# Editing an antibody Fv against a bacterial guanylate kinase

The target is guanylate kinase from a Poribacteria bacterium, an enzyme of the family that phosphorylates GMP to GDP. The site spans a helix, short strands and neighbouring loops, and the binder is an antibody Fv with a heavy and a light chain. Every structure and binding effect described here is inferred by computation, not observed in an experiment.

Target sequence: MLLVVSGPSGAGKTEAVRELCARRTIRRSVSATTRRPRAGEQDGVDYHFLESDEFMRRVDAGEFAEWANYRSHCYGTLRSTVDRAGEQGGDIVLEIDVQGGAQVRARYPEALLVFILPPDMPTLRRRLEFRDTETADVRERRLQAAASEIQRGSMYDYAIVNHEGKLSDTVDMIEAVIEADRRRLSTRRAISLSGHHAGYIPSDTQEHTG

Starting design: VH: EVQLEQSGAELMKPGASVKISCKATGYILKYYFTEWIKQRPGHSLEWIGEIFLLMDNTYYNEKVKGKVTFTADASSNTAYMQLSSLTSEDSAVYYCARDDNGLDYWGQGTTLTVSS VL: DIELTQSPATLSVTPGDSVSLSCRASQSVEEDLHWYQQKSHESPRLLIKYASTLESGIPSRFSGSGSGTDFTLSINSVETEDFGVYFCQQTGDDTDTFGGGTKLDIK

Predicted starting complex, target first:
Amino acid sequence: MLLVVSGPSGAGKTEAVRELCARRTIRRSVSATTRRPRAGEQDGVDYHFLESDEFMRRVDAGEFAEWANYRSHCYGTLRSTVDRAGEQGGDIVLEIDVQGGAQVRARYPEALLVFILPPDMPTLRRRLEFRDTETADVRERRLQAAASEIQRGSMYDYAIVNHEGKLSDTVDMIEAVIEADRRRLSTRRAISLSGHHAGYIPSDTQEHTG
Amino acid sequence: EVQLEQSGAELMKPGASVKISCKATGYILKYYFTEWIKQRPGHSLEWIGEIFLLMDNTYYNEKVKGKVTFTADASSNTAYMQLSSLTSEDSAVYYCARDDNGLDYWGQGTTLTVSS
Amino acid sequence: DIELTQSPATLSVTPGDSVSLSCRASQSVEEDLHWYQQKSHESPRLLIKYASTLESGIPSRFSGSGSGTDFTLSINSVETEDFGVYFCQQTGDDTDTFGGGTKLDIK
Repeated sequence: MLLVVSGPSGAGKTEAVRELCARRTIRRSVSATTRRPRAGEQDGVDYHFLESDEFMRRVDAGEFAEWANYRSHCYGTLRSTVDRAGEQGGDIVLEIDVQGGAQVRARYPEALLVFILPPDMPTLRRRLEFRDTETADVRERRLQAAASEIQRGSMYDYAIVNHEGKLSDTVDMIEAVIEADRRRLSTRRAISLSGHHAGYIPSDTQEHTG
Repeated sequence: EVQLEQSGAELMKPGASVKISCKATGYILKYYFTEWIKQRPGHSLEWIGEIFLLMDNTYYNEKVKGKVTFTADASSNTAYMQLSSLTSEDSAVYYCARDDNGLDYWGQGTTLTVSS
Repeated sequence: DIELTQSPATLSVTPGDSVSLSCRASQSVEEDLHWYQQKSHESPRLLIKYASTLESGIPSRFSGSGSGTDFTLSINSVETEDFGVYFCQQTGDDTDTFGGGTKLDIK
């Protein structure tokens, strides 16, 4: 199973994914990046560290399930990481933004997409205001970006509200969604297994009939 | 041979706008972050912001909000910085640079003079 | 923003001397600190990235050290082409900043 968890900054998605992974045998994706390793970071453990031109070559070759940039560096999830987890019969979670989620939806239509919401916009504003180094105009632009991200989250399969002090309940709901989806995935897996593995490679013109 | 070539010096009046170009050769500009740096006479370097053309993403120093706009053109392999509502505080040398885990290639700089 | 304080502001030396230039950050930037050289009427030139990694093509007499808040650029046996201004830059925050520079002058 491929799980995508997204949500605006301050919604608590990182904490929810960390707790989910602590409760279950689910792999947290090792991302690829163009930034250099920090002291103590290891290739293949913390990130797949790639040179910029190699990263972009793989972008052009369609080797990413999703990718984006963040301040001077690119980040992405390699298809090989997702496909290897599926071949081992395991589950994997991607903690990515809605643009990455949209890419995964297009490339992995069977992925389970979960969106973490703050309780309301005033709560999100309060969480964002703890960054004292920003002007009110910058905070307002970030809040507007968060609102836009929430609207784009409407293409996700489920939305889960992360209430103050209720992280355990939020993760309980994610687990419930996973269990419901496993019943659907078992049906899809049976259909997918009756198709053929050779047709797994995505193609603009490739059809597979199972 | 990686090279960044900037447009020539500009003499402008207060309140005007100016657009500085930065043409890259020897690499594909849209695959790298392009940084913009300001240096006033007798002052240090000041980071203005960056653009990543492939994803159409821009990042600005909050101190320059509303002053600066980054654009780029993949077909000409050129990045642009537009400064608006010019004041004497905008008089400086402006650099573009490629960011690849450090600012490894710099343009020659564009001198902007704003005088009344 | 993270302030970078460079010291000394000016350092006068004779070619052949060995020198150390200091950069101190107002909060930890881990190893995300880079050093540049700027000669008169030229663009800056990258010397050291990530505190201690020498950029390709830079002479081995240059070295960098430090982490967290305190960083040093060292030049063993200064040569006449080394005179100019040296800047540190941090990239450990969403907003990059530069130090005020250290001018390396001939005595």

Residues are numbered sequentially along each chain, not by an antibody numbering scheme. Residues marked heavy or light belong to the binder. Each mutant is made from, and compared with, the best design so far, called the incumbent.

## Mutant 1

What happens with heavy N101W + light D96E, in CDR-H3 and CDR-L3?

Result: Predicted binding is far weaker. In the starting design, heavy N101 hydrogen-bonds to the backbone of target T34 and R36 and rests against R35 and R36, while light D96 forms a salt bridge with target R71. The mutant cannot be placed reliably, so its contacts are unknown. Tryptophan may be too bulky for the asparagine's place, but the longer glutamate could also contribute.

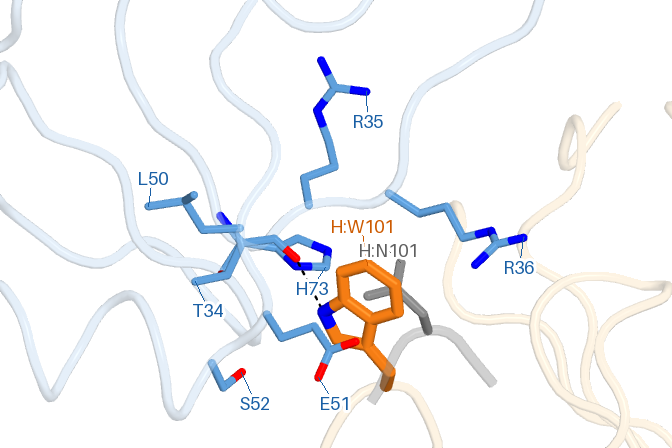
Heavy N101W near target T34, R35 and R36, with the old side chain gray, the new one orange and target residues blue. Dashes in these pictures mark polar contacts in a single prediction; only those that persist from model to model count as bonds in the text.

## Mutant 2

How does heavy F33Y + heavy D100Q, in CDR-H1 and CDR-H3, compare?

Result: It comes out behind in the prediction. Heavy F33 lies against target N69, R71, S72 and H73. Tyrosine adds hydrogen bonds to N69 and the Y70 backbone but leaves R71, and heavy Y59 loses its own bond to N69. Heavy Q100 bonds to target E51, whereas the aspartate bonded to S52. The new bonds may simply displace useful ones, though neither edit is tested alone.

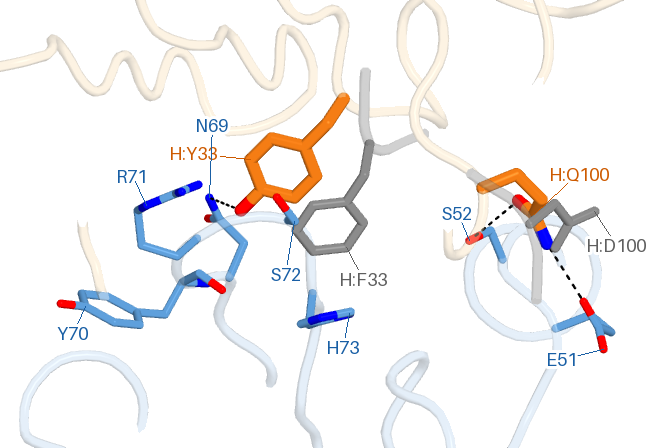
Heavy F33Y + heavy D100Q with target E51, S52 and N69 through H73.

## Mutant 3

What does heavy F33L do by itself?

Result: It is predicted to impair binding. Leucine still touches target R71 and S72 but no longer reaches N69 or H73. Light D93 gains a backbone hydrogen bond to R71, yet heavy E50 loses its bond to S72, heavy Y59 its bond to N69, and heavy N101 its contact with target R35. The flat ring seems both to cover this patch and to keep its neighbours aligned.

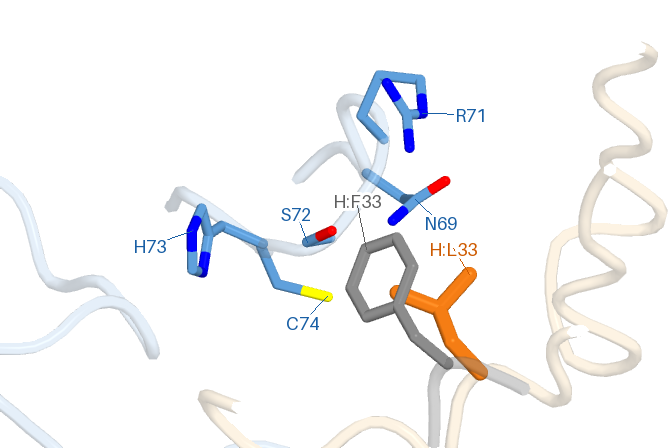
Heavy F33L beside target N69, R71, S72 and H73.

## Mutant 4

What follows from heavy F33K + heavy M55F, in CDR-H1 and CDR-H2?

Result: This mutant falls far behind in the prediction, and no dependable complex emerges. Lysine puts a positive charge where heavy F33 meets target R71, and a rigid ring replaces the flexible heavy M55 against target W67. Repulsion or crowding is plausible, but the two cannot be separated.

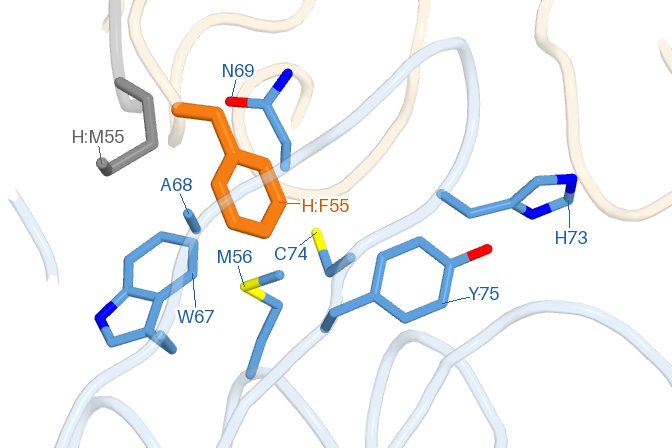
Heavy M55F near target W67, A68 and N69, with the mutant overlaid on the earlier design's pose.

## Mutant 5

What is the effect of heavy Y31F, in CDR-H1?

Result: Predicted binding is weaker. Heavy Y31 rests on target M56 and hydrogen-bonds to target D60, both on the helix. Phenylalanine keeps the M56 contact but has no hydroxyl to offer D60. With nothing else changed, that bond is the likely difference.

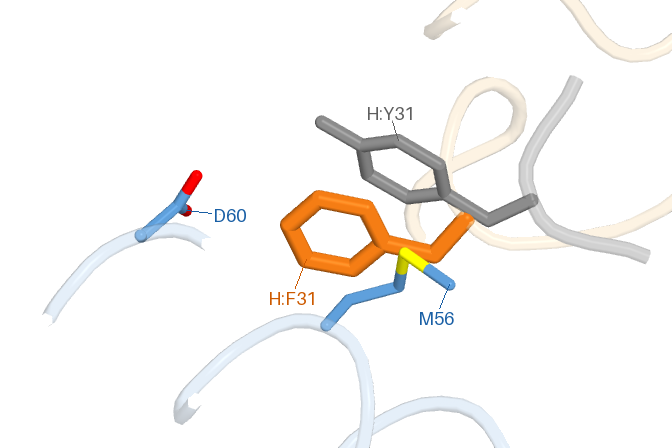
Heavy Y31F with target M56 and D60.

## Mutant 6

And heavy Y31V?

Result: This edit is predicted to impair binding. Valine also touches target M56 and cannot bond to D60. A hydrophobic contact alone, whether from a ring or a small branched group, appears insufficient here.

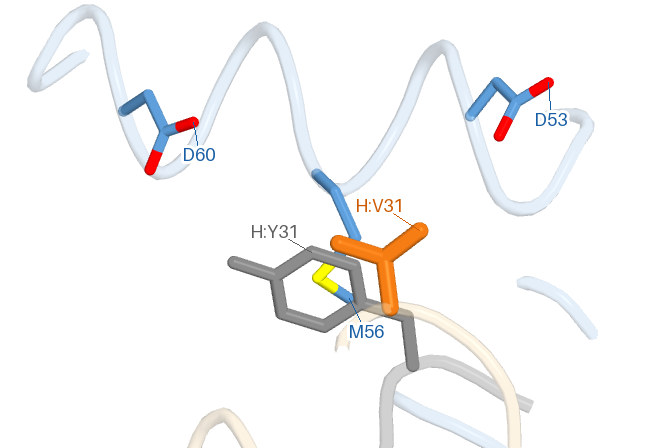
Heavy Y31V with target D53, M56 and D60.

## Mutant 7

How does the framework edit light K49Y fare?

Result: It comes out behind in the prediction. Light K49 only grazes target R36, whereas tyrosine settles against it. Heavy D100 gains a salt bridge to R36 but loses its hydrogen bond to target S52. Heavy Y31 and L54 pick up contacts with target D53 and M56, respectively. The lost S52 bond may matter, but these mostly favorable-looking changes do not clearly explain the result.

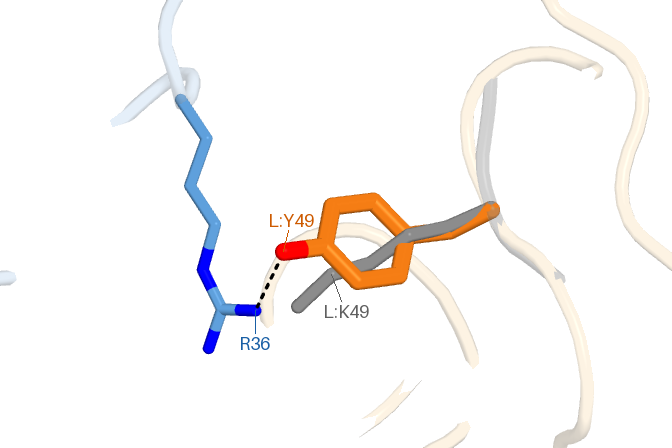
Light K49Y beside target R36, with the old binder overlaid on the new pose.

## Mutant 8

What happens with light Y50K + light D96N, in CDR-L2 and CDR-L3?

Result: Predicted binding is much weaker, and the binder's position is uncertain. Light Y50 lay against target R36, and light D96 paired with target R71. The edits bring a positive charge toward one arginine and remove a negative charge from the other. That may suit this basic surface poorly, although neither edit can be singled out.

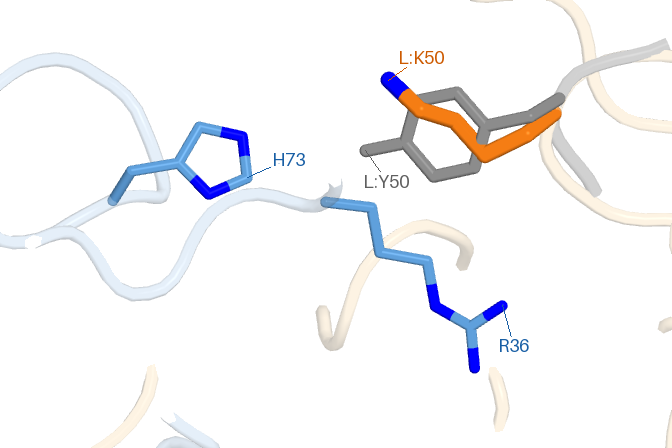
Light Y50K near target R36 and H73, with the mutant overlaid on the earlier design's pose.

## Mutant 9

Where does heavy F33L + light Y50N stand?

Result: The prediction puts it behind the incumbent, still the starting design. Light N50 stays against target R36 and adds a hydrogen bond to it. Heavy L33 again misses target N69 and H73, with the same surrounding gains and losses as in mutant 3. The new bond apparently cannot make up for the missing ring.

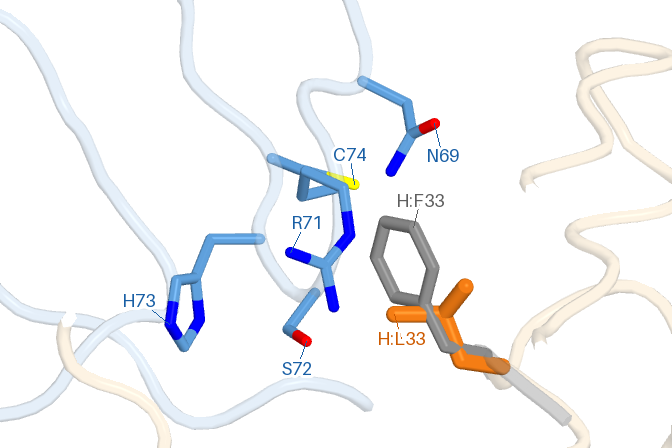
Heavy F33L with target N69, R71, S72 and H73.

## Mutant 10

What does light E30L, in CDR-L1, do?

Result: Predicted binding is stronger, and this mutant becomes the incumbent. Both glutamate and leucine only brush target R38, and no other contact changes. The contacts do not explain the gain, especially as an acid near an arginine might be expected to help.

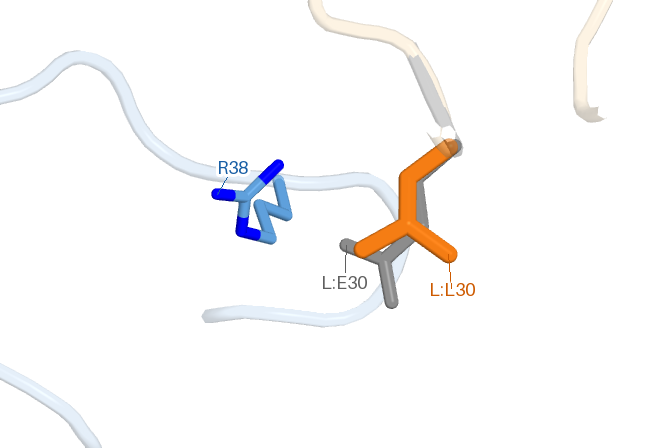
Light E30L near target R38, with the old binder overlaid on the new pose.

## Mutant 11

How does heavy L54A + light D96Y, in CDR-H2 and CDR-L3, compare?

Result: It comes out ahead in the prediction, and both edits join light E30L in the incumbent. Heavy L54 leaned on target W67, while alanine only skims W67 and M56. Light Y96 gives up the aspartate's salt bridge with target R71 and hydrogen-bonds to S72. Heavy Y31 also gains contact with target D53.

The smaller residue may let the binder settle against the helix, or tyrosine may fit the target's turn better. Either way, the light 96 salt bridge is dispensable in this combination, so its loss need not be what undid mutant 8.

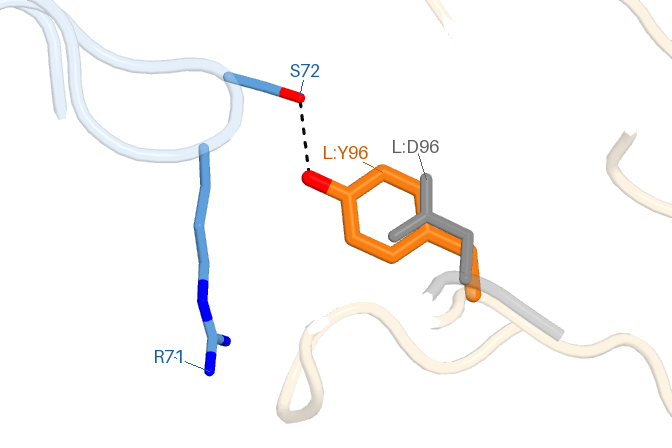
Light D96Y with target R71 and S72.

## Mutant 12

What is the effect of heavy Y31W?

Result: Predicted binding is about the same, so tyrosine stays. Tryptophan keeps the contacts with target D53 and M56, reaches R57, and still hydrogen-bonds to D60, presumably through its ring NH. Set beside mutants 5 and 6, this suggests that the position suits a ring able to donate a hydrogen bond.

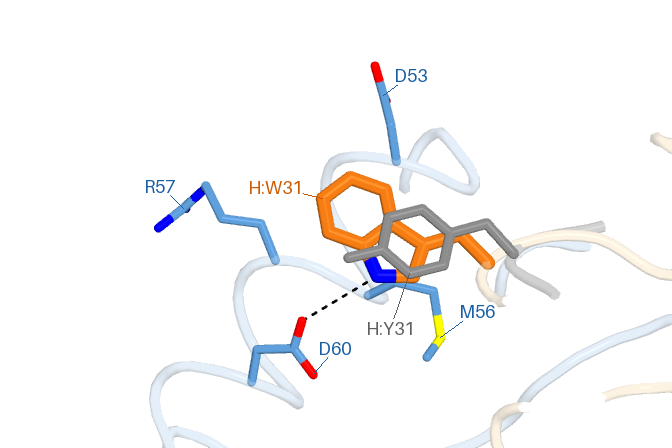
Heavy Y31W with target D53, M56, R57 and D60.

## Mutant 13

What follows from heavy M55K + light D93G, in CDR-H2 and CDR-L3?

Result: The mutant is roughly level with the incumbent in the prediction and is not kept. Heavy K55 lies along target W67 as methionine did, adding a hydrogen bond to its backbone. Light 93 hardly reaches target R71 before or after, and light T53 gains contact with target R36. Both positions may be tolerant, or the effects may cancel.

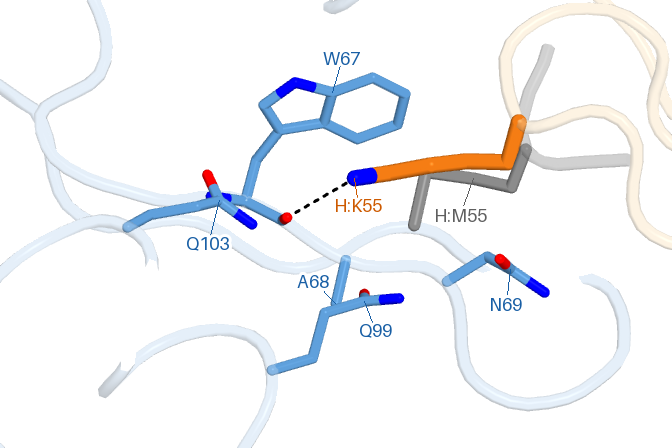
Heavy M55K near target W67, A68 and N69.

## Mutant 14

How does heavy D99N + light T95I, in CDR-H3 and CDR-L3, fare?

Result: The pair is predicted to improve binding, and both edits are carried forward. Heavy N99 keeps the aspartate's hydrogen bond to target S72 without the charge. Light T95 had no consistent partner, whereas isoleucine rests against target R141. Heavy M55 gains contact with target A68, and heavy E35 loses its bond to S72. Fewer acids crowded around S72 may help, as may the contact with R141, but the credit cannot be divided.

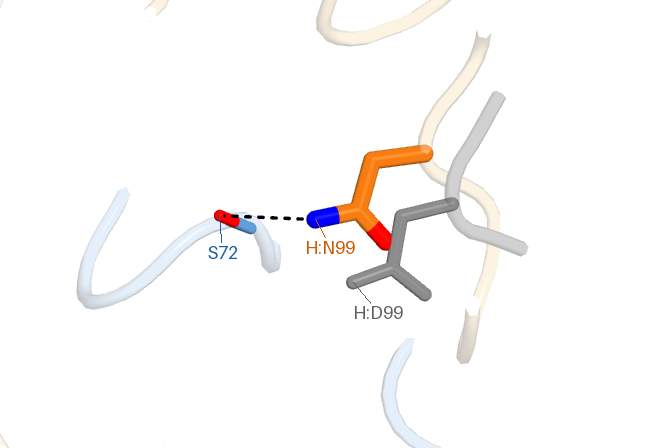
Heavy D99N beside target S72.

## Mutant 15

What happens with heavy F33M + heavy N101S?

Result: Predicted binding is weaker. Heavy M33 retains target N69, S72 and H73 but loses C74, which the ring touches in the incumbent. Heavy S101 keeps contact with target R36 but loses R35 and the backbone bonds to T34 and R36, probably because it is too short.

Hydrogen bonds also disappear from heavy Y59 to target N69, light T53 to R36, and the light G92 backbone to R71. Light K49 ends up close to the like-charged R36. Either edit could be responsible.

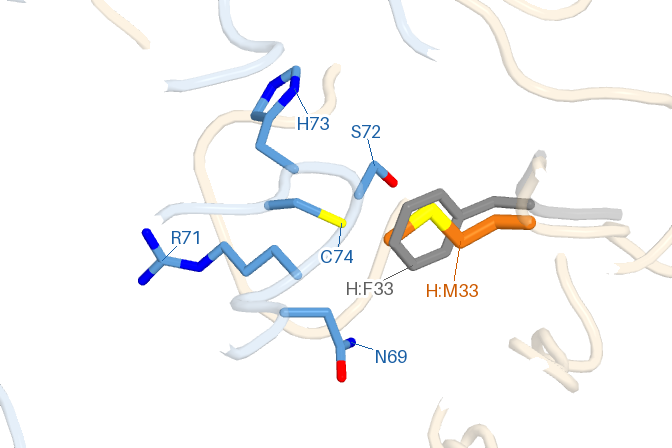
Heavy F33M with target N69, R71, S72, H73 and C74.

## Mutant 16

Where does heavy Y31K + heavy A54L stand?

Result: It comes out behind in the prediction. Heavy K31 forms a salt bridge with target D60 and touches M56, but loses the ring's packing against D53 and D60. The restored heavy L54 contacts target W67, whereas alanine sat against M56. Heavy M55 loses target A68 and heavy N101 loses R35, although heavy D100 escapes a like-charge approach to target E51. The salt bridge seems not to offset the altered packing, whichever edit causes the decline.

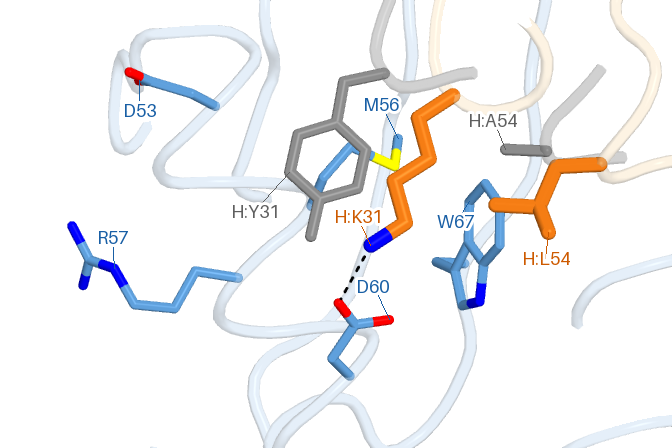
Heavy Y31K + heavy A54L with target D53, M56, D60 and W67.

## The final design

Mutant 14 is the best overall, carrying heavy L54A + heavy D99N + light E30L + light T95I + light D96Y. Its predicted binding is far stronger than the starting design's, and its interface is modelled with confidence.

Final design: VH: EVQLEQSGAELMKPGASVKISCKATGYILKYYFTEWIKQRPGHSLEWIGEIFLAMDNTYYNEKVKGKVTFTADASSNTAYMQLSSLTSEDSAVYYCARNDNGLDYWGQGTTLTVSS VL: DIELTQSPATLSVTPGDSVSLSCRASQSVLEDLHWYQQKSHESPRLLIKYASTLESGIPSRFSGSGSGTDFTLSINSVETEDFGVYFCQQTGDDIYTFGGGTKLDIK

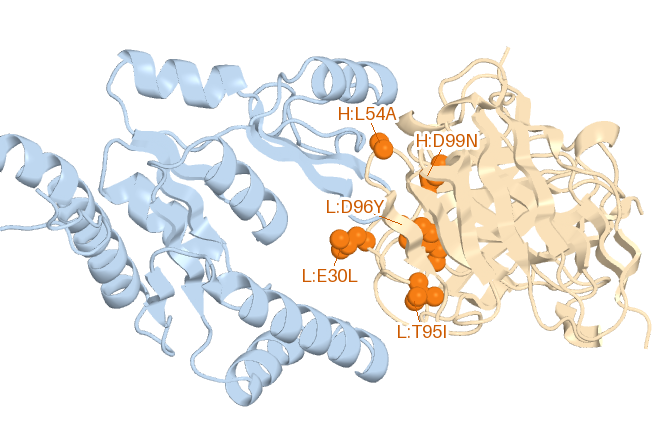
The final complex, with the target pale blue, the binder pale orange and side chains that differ from the start as orange spheres.

## What this target wants

At the centre, target N69 through C74, the predictions favor aromatic packing ringed by hydrogen bonds. Heavy F33 and F52 supply the packing, and every mutant that replaces F33 falls behind. Heavy N57 and Y59 bond to target N69, while heavy E50, heavy N99 and light Y96 bond to S72. Light D94 supplies an acid for target R71.

On the helix, they favor an aromatic hydrogen-bond donor at heavy 31, tyrosine or tryptophan, covering target M56 and reaching D60. Beside it, the best design has a small residue at heavy 54 and a flexible one at heavy 55, against target W67.

Along the target's T34 to R38 loop, the favored design keeps heavy N101 bonded to the backbone, light Y50 against R36 and light D32 paired with R38. At the edges, light L30 is preferred to glutamate for unclear reasons, and light I95 and D93 meet target R141.

The predictions argue against shrinking heavy F33, removing the donor at heavy 31 or putting tyrosine at light 49. Less certainly, since these edits come only in pairs, they discourage replacing heavy N101 or adding lysines beside the target's arginines. An added hydrogen bond or salt bridge does not by itself mean stronger predicted binding, particularly when established contacts give way.